Q: The target is the sulfur carrier protein ThiS from Pseudomonadota.

Target sequence: MPKTEGGGNKLKTENTINIEINTTPFQVAKQSTVESALTEFNAKPPYAVLLNEQFLPNSLYPRTRLTEGDKLEVISAIQGG

Starting minibinder: SEFREAIEKLLKFLQSGDYPFSEEYRELAKYAIKFLRYVREIKERGLIKKAEKPKSKFREIMRRYKLDDEFREVLEKLFSLV

Backbone model:
């Protein structure tokens, strides 16, 4: 149970947001980009991404910030199997 | 496998630096991704071929947009494998 500060018992909407990746709930830091979320998800290139039902070109991953409730769909060429 | 190679080619076309930002290509890319996700889950998990609905929807989108020959050829190859 990591604690970044010794504040009280306030843990709601502090510095994380809730998103979905491939319908799976994910929690990321508030200022996360699509790129950082894909790293946490361990997405393996090559892959393509939809953000909220819209195709996101890979050149925009590092500058596209996520917000609460965002939905990412990630598909890669290498997927168990 | 031919299936995985076709998927790789499609993903590389979608990730190329030459992919246009036009709304037409974004819509096509969206349905290509949803088609791949659906087909991969069915094909790679050993499920019976249930890609007809996403396949027909994707073909409808392909008819609305002029695709370059290489991209069309990759998509047609993928369709033949499912």
């Amino acid at each position: 149970m990591p604690k970044t500060e010794g504040g009280g018992n306030k843990l709601k909407t502090e510095n994380t947001i809730n998103i979905e990746i491939n319908t799976t709930p994910f929690q990321v830091a508030k200022q996360s980009t699509v790129e950082s979320a894909l790293t946490e998800f361990n997405a393996k290139p090559p892959y393509a991404v939809l953000l909220n039902e819209q195709f996101l070109p890979n050149s925009l991953y590092p500058r596209t910030r996520l917000t609460e409730g965002d939905k990412l769909e990630v598909i890669s060429a290498i997927q168990g199997g | 496998s031919e299936f995985r190679e076709a998927i790789e080619k499609l993903l590389k076309f979608l990730q190329s630096g030459d992919y246009p930002f036009s709304e037409e290509y974004r819509e096509l890319a969206k349905y290509a991704i949803k088609f791949l996700r659906y087909v991969r889950e069915i094909k790679e998990r050993g499920l019976i071929k249930k890609a007809e609905k996403p396949k027909s929807k994707f073909r409808e989108i392909m008819r609305r947009y002029k695709l370059d020959d290489e991209f069309r050829e990759v998509l047609e190859k993928l369709f033949s494998l499912v």

All structures and changes in binding here are computed, not measured.

Take R to Q at binder position 26 with K to A at 34, both in helix 2. R26 grazes target F55, while K34 packs against target L50 and forms salt bridges with E53 and E73. Does this pair favour or disfavour binding?

A: It is predicted to disfavour binding. The variant has no reliable pose, so its contacts are unknown. Losing positive charge beside the target's glutamates may contribute.

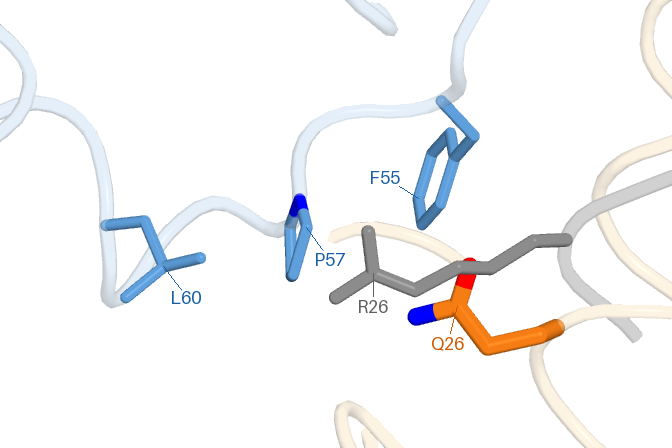
R to Q at binder position 26 near target F55, P57 and L60, with the old side chain gray, the new one orange and target residues blue. Each close-up shows one of several predicted models, with close polar atoms joined by dashes; only those that persist from model to model count as bonds in the text.

Q: Would R to D at 26 with K to R at 34, replacing the same side chains, be preferred over the starting design?

A: No, the starting design is predicted to bind better and remains the lead. The pose is again uncertain. Keeping a positive charge at 34 is apparently not enough, though either mutation could be responsible.

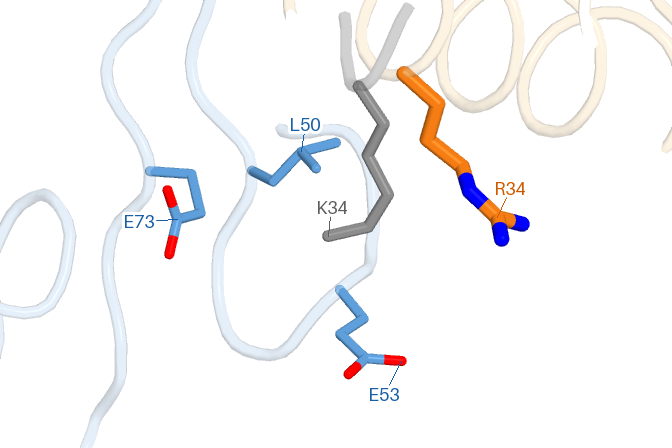
K to R at position 34, with target L50, E53 and E73.

Q: Briefly: Y to F at 19 with R to Q at 40, and binding? Y19, in a loop, has no steady contact. R40, in helix 2, hydrogen-bonds to target Q79 and the backbone of S76 and A77.

A: Predicted binding improves, making this the current lead. F19 packs against target F55, while Q40 keeps the S76 backbone bond and rests against Q79. Dropping the hydroxyl may suit an aromatic neighbour, and a neutral amide can still bond to backbone, but their contributions cannot be separated.

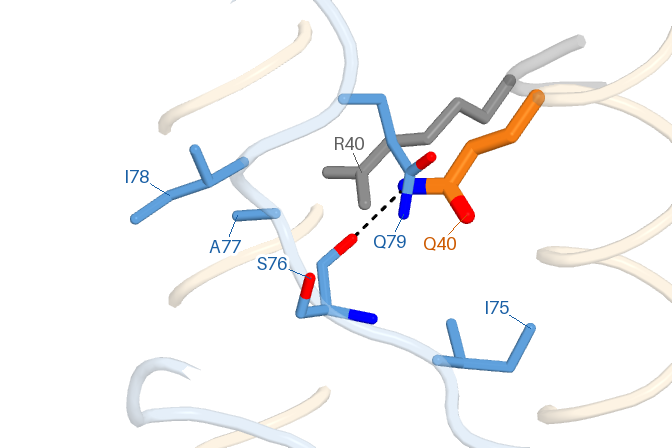
R to Q at position 40, with target I75, S76, A77, I78 and Q79.

Q: Imagine the current lead with E to I at 8, Q to S at 15 and V to A at 74. In helix 1, E8 lies against target P46 and A77, while Q15 touches P46, bonds to Y47's backbone and uses its own backbone to bond to N58. V74, in helix 4, has no steady contact. How would affinity compare?

A: Predicted affinity is higher, and all three carry forward. I8 covers the same nonpolar pair, plausibly a better setting for isoleucine than glutamate. S15 keeps only the N58 bond, and A74 stays off the interface. Binder R4 now reaches target A77, and binder Q40 bonds to the backbone of target I78. The gain belongs to the set.

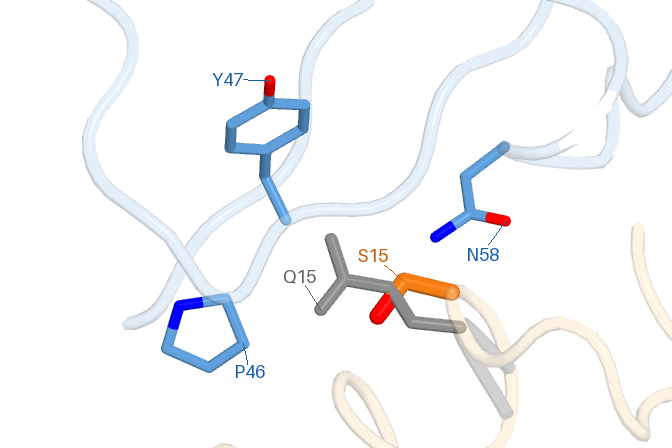
Q to S at position 15, with target P46, Y47 and N58.

Q: If the binder carried G to H at 17, K to M at 30 and Q to L at 40, would binding strengthen? Loop residue G17 brushes target N58. K30, in helix 2, packs on target L50 and binds E53's charge and backbone. Q40 bonds to target S76 and I78.

A: No, it is predicted to weaken greatly. H17 skims target N58 and S59, M30 packs against L50, Q54 and F55, and L40 hardly reaches the target. Methionine and leucine cannot make the old side-chain hydrogen bonds, a likely cost.

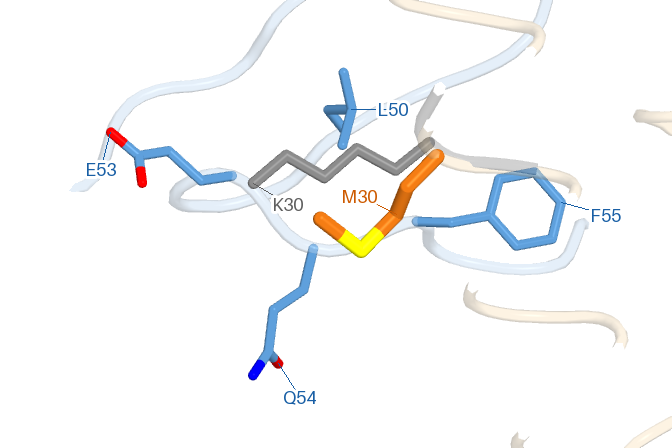
K to M at position 30, with target L50, E53, Q54 and F55.

Q: Comment on A to G at 29, where helix 2 packs against target F55.

A: It strongly disfavours binding in the prediction. G29 scarcely touches the ring, and binder S15 and Q40 lose their bonds to target N58 and I78. Alanine's methyl probably both supports F55 and steadies the helix.

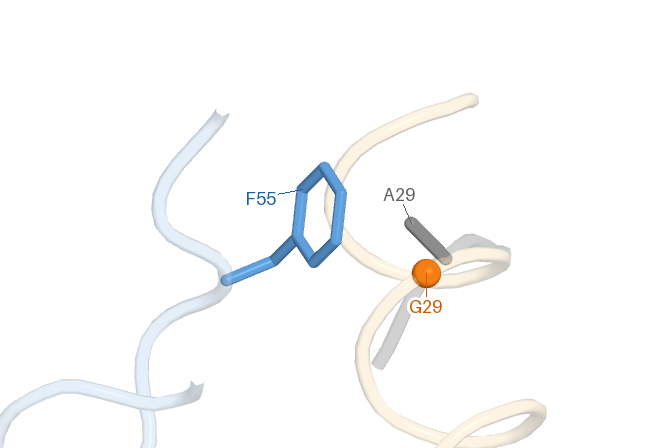
A to G at position 29, with target F55.

Q: Would P to G at 20, a loop position without steady target contact, be preferred over the current lead?

A: No, the lead is predicted to bind far better. G20 makes no steady contact either, but binder R4, I8 and Q40 lose contacts with target A77, P46 and I78. A looser loop might matter in this particular design, though the local contacts offer no explanation.

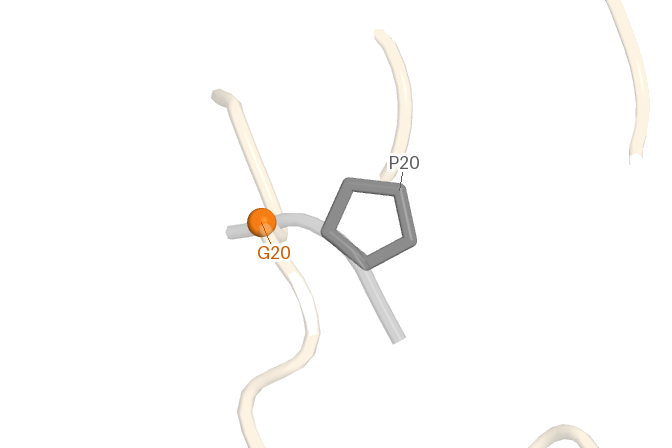
P to G at position 20, with no target residue close enough to draw.

Q: What about K to F at 30 with E to A at 44? K30 holds target E53 and packs on L50, while E44, further along helix 2, grazes target I78.

A: The pair impairs predicted binding. F30 still packs against target L50 and E53 but makes no polar bonds, A44 brushes Q79, and binder Q40 loses target I78. As with methionine, packing may be a poor substitute for lysine's polar tip, although neither replacement comes alone.

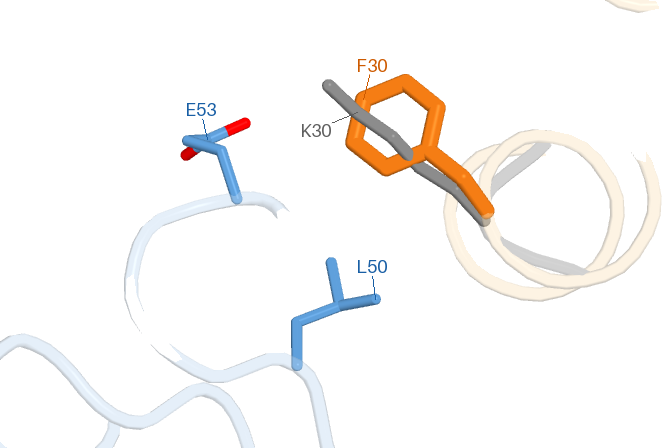
K to F at position 30, with target L50 and E53.

Q: Imagine L to I at 11, S to A at 16 and F to M at 19. L11, in helix 1, sits among target P46, Y47, I75, S76 and A77. In the loop, S16 skims target N58 and F19 packs on F55. How would affinity compare?

A: Predicted affinity is comparable, so the lead stays. I11 and A16 keep the same neighbours, while M19 loses F55. Position 11 seems to accept another branched hydrophobe, and the F19 contact looks dispensable in this combination.

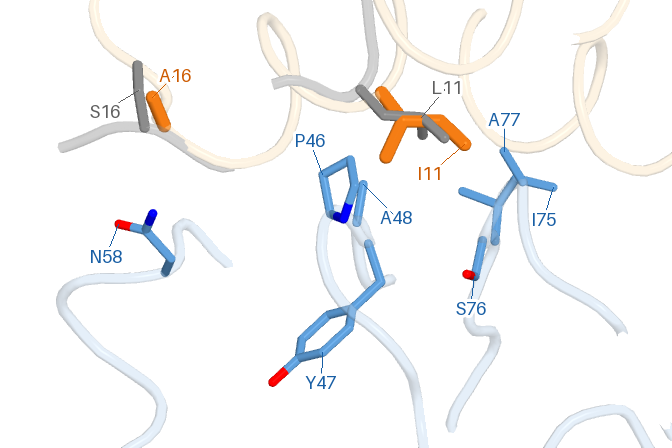
L to I at position 11 and S to A at 16, with target P46, Y47, A48, N58, I75, S76 and A77.

Q: I33, in helix 2, packs against target A48, L50, F55 and I75. With I to T at 33, would binding get stronger?

A: Yes, it is predicted to strengthen, and this becomes the current lead. T33 keeps all but F55, and binder L14 now packs against target A48 and F55. The smaller, still branched side chain may let the helices settle more snugly. The gain comes despite losing salt bridges from binder K30 to target E53 and binder K34 to target E73.

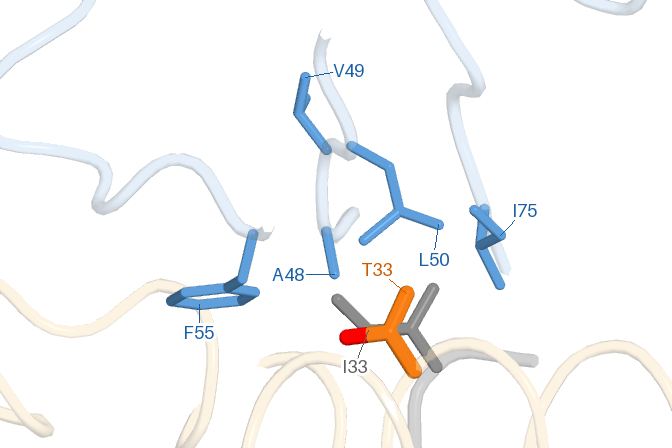
I to T at position 33, with target A48, V49, L50, F55 and I75.

Q: Do R to A at 37, R to N at 45 and S to R at 56 together favour binding? R37, in helix 2, pairs with target E73 and packs on I75. R45 in that helix and S56 in helix 3 have no steady contacts.

A: They are predicted to disfavour it heavily. A37 still touches I75, but the salt bridge is gone, and binder T33 loses target A48. N45 and R56 stay off the interface. Leaving E73 unpaired is the likeliest cause, though it is not isolated.

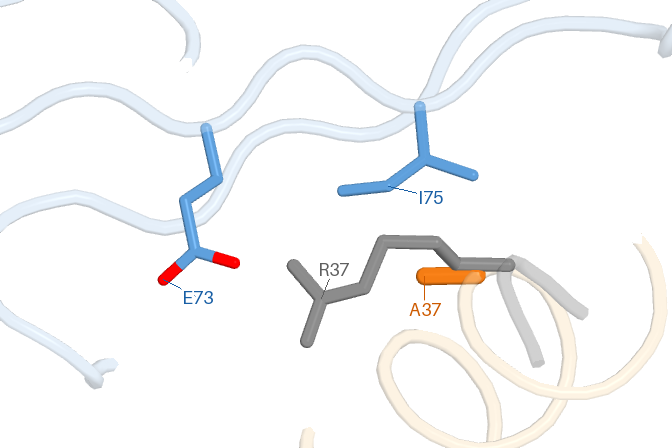
R to A at position 37, with target E73 and I75.

Q: Would G to P at 17 with D to S at 18 be preferred? Neither loop residue steadily touches the target in the current lead.

A: No, neither design is predicted to bind better, so the lead stays. The new residues also make no steady contact, suggesting some freedom here.

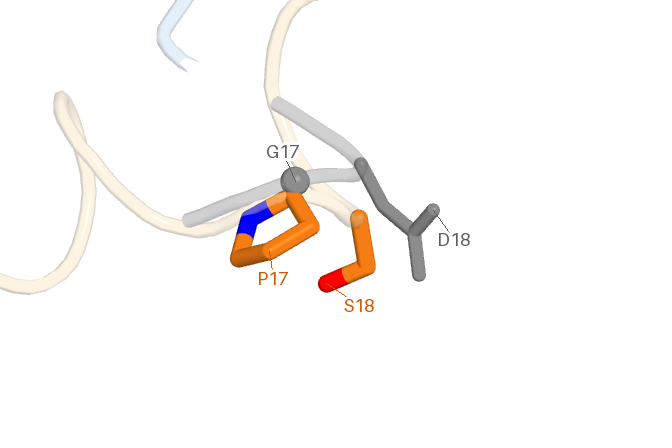
G to P at position 17 and D to S at 18, with no target residue close enough to draw.

Q: Briefly: P to G at 20 in the current lead, where P20 grazes target F55?

A: Essentially no predicted effect, and it is not kept. G20 grazes F55 too. The same mutation is costly before T33 is present, so its effect appears to depend on the surrounding design.

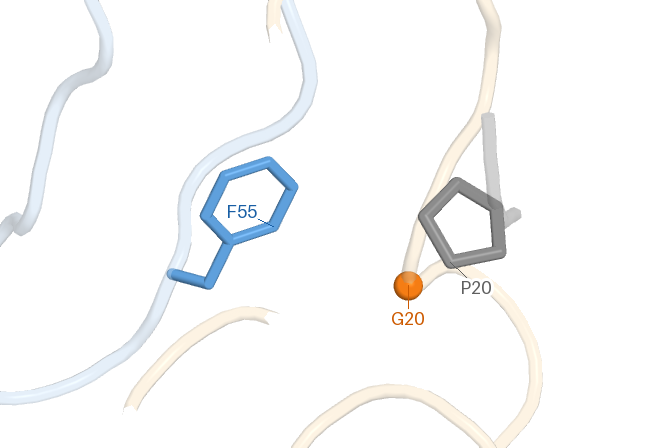
P to G at position 20, with target F55.

Q: Imagine only P to A at 54, in helix 3, with no steady target contact. How would affinity compare?

A: Predicted affinity is much lower. A54 also stays off the target, while binder K30 loses its bond to the backbone of target E53. That hardly explains so large a drop; the proline may help shape the binder's fold.

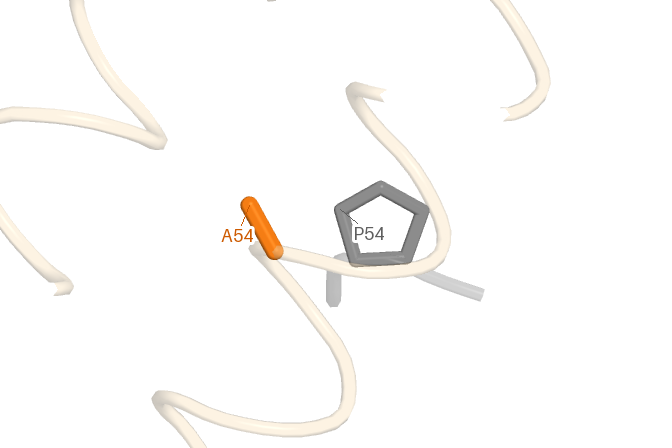
P to A at position 54, with the old binder laid onto the new pose and no target residue close enough to draw.

Q: A29 still packs against target F55. Would A to G at 29 strengthen binding with T33 present?

A: No, predicted binding weakens sharply. G29 barely reaches F55 and the pose shifts: binder A32 and T33 engage that residue instead, while binder R4 and I7 lose target A77. The methyl seems to help seat the binder in both designs.

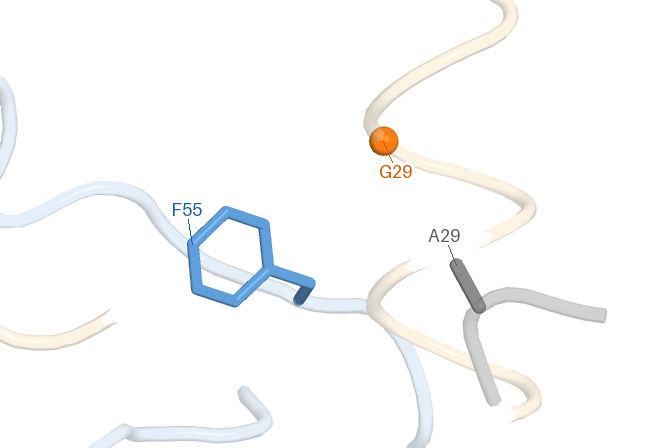
A to G at position 29 beside target F55, with the old binder laid onto the new pose.

Q: Comment on K to E at 12 with R to V at 26. K12, in helix 1, rests on target P46, and R26 now rests on target P57.

A: The pair neither favours nor disfavours predicted binding, and the lead stays. E12 still packs on P46, so that contact probably needs no particular charge. V26 only brushes target F55, and binder K30 trades its backbone bond with target E53 for packing on Q54.

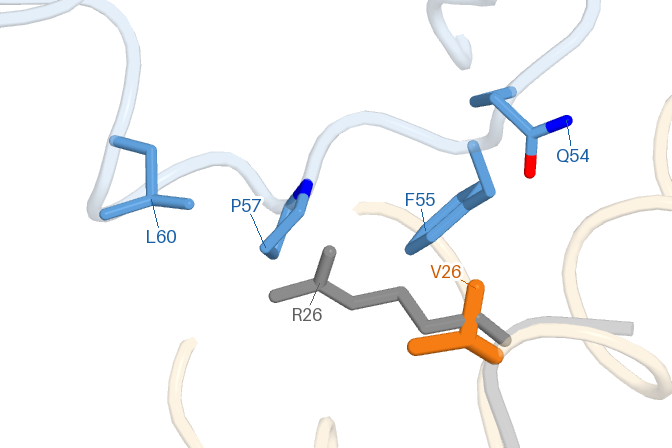
R to V at position 26, with target Q54, F55, P57 and L60.

Q: Would P to G at 20, E to P at 23 and R to V at 26 be preferred? P20 skims target F55, E23 in helix 2 has no steady contact, and R26 touches target P57.

A: No, predicted binding is about equal, so the lead stays. G20 and P23 make no steady contact, V26 grazes F55, and binder K30 again loses its backbone bond to target E53. Neither that bond nor R26's packing looks essential.

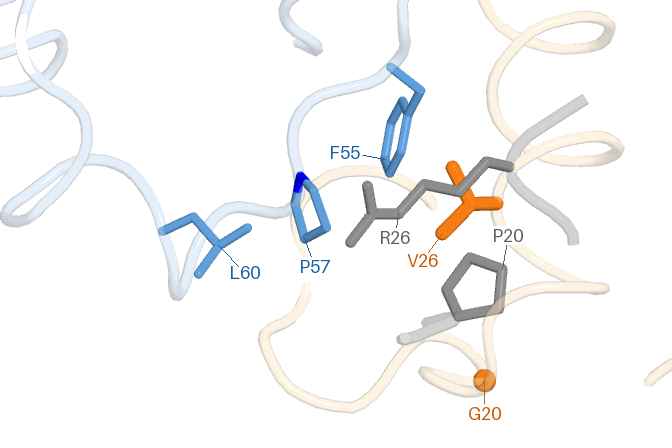
R to V at position 26 and P to G at 20, with target F55, P57 and L60.

Q: And R to V at 26, replacing that P57 contact, with V to A at 39, a helix 2 position without steady target contact?

A: Predicted binding is impaired. V26 packs against target F55, A39 stays off the interface, and binder K30 again loses its backbone bond. Since V26 is tolerated in other combinations, suspicion falls on A39, perhaps through poorer packing within the binder.

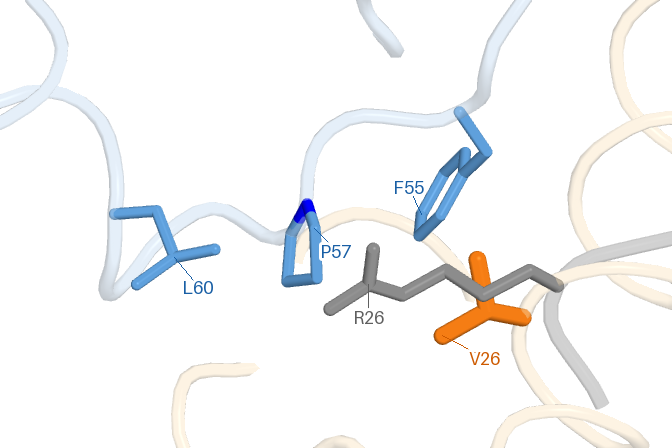
R to V at position 26, with target F55, P57 and L60.

Q: Which design is best overall?

A: The one carrying E to I at 8, Q to S at 15, Y to F at 19, I to T at 33, R to Q at 40 and V to A at 74. It is predicted to bind far better than the start, with a confidently modelled interface.

Final sequence: SEFREAIIKLLKFLSSGDFPFSEEYRELAKYATKFLRYVQEIKERGLIKKAEKPKSKFREIMRRYKLDDEFREALEKLFSLV

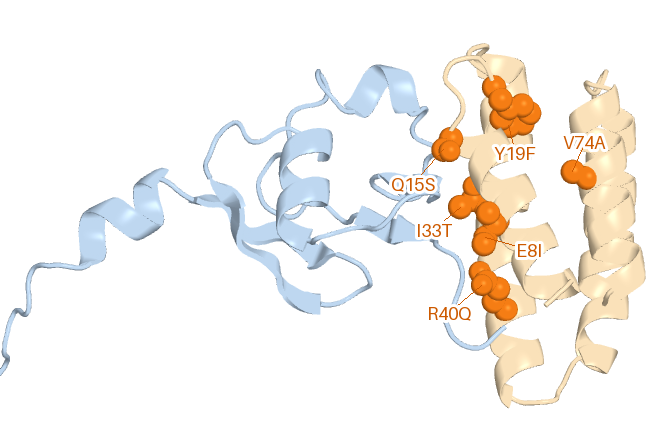
The final complex, with the target pale blue, the binder pale orange and side chains that differ from the start as orange spheres.

Q: What does this target want from a binder?

A: The predictions favour nonpolar side chains at binder positions 7, 8, 11 and 14, covering the target surface around P46, Y47, A48, F55 and A77. On helix 2, they favour alanine at 29 against target F55, and threonine over isoleucine at 33 against A48, L50 and I75.

Around that patch, with evidence from combined mutations, they favour lysines at 30 and 34 near target E53, arginine at 37 for target E73, and glutamine at 40 for the target backbone at S76 and I78. Binder positions 12, 17, 18 and 23 appear more forgiving.

They argue against glycine at 29 and against variants with nonpolar replacements at 30, 34, 37 or 40. Glycine at 20 is risky in some designs, and binder P54 and probably V39 are best retained, although neither steadily touches the target.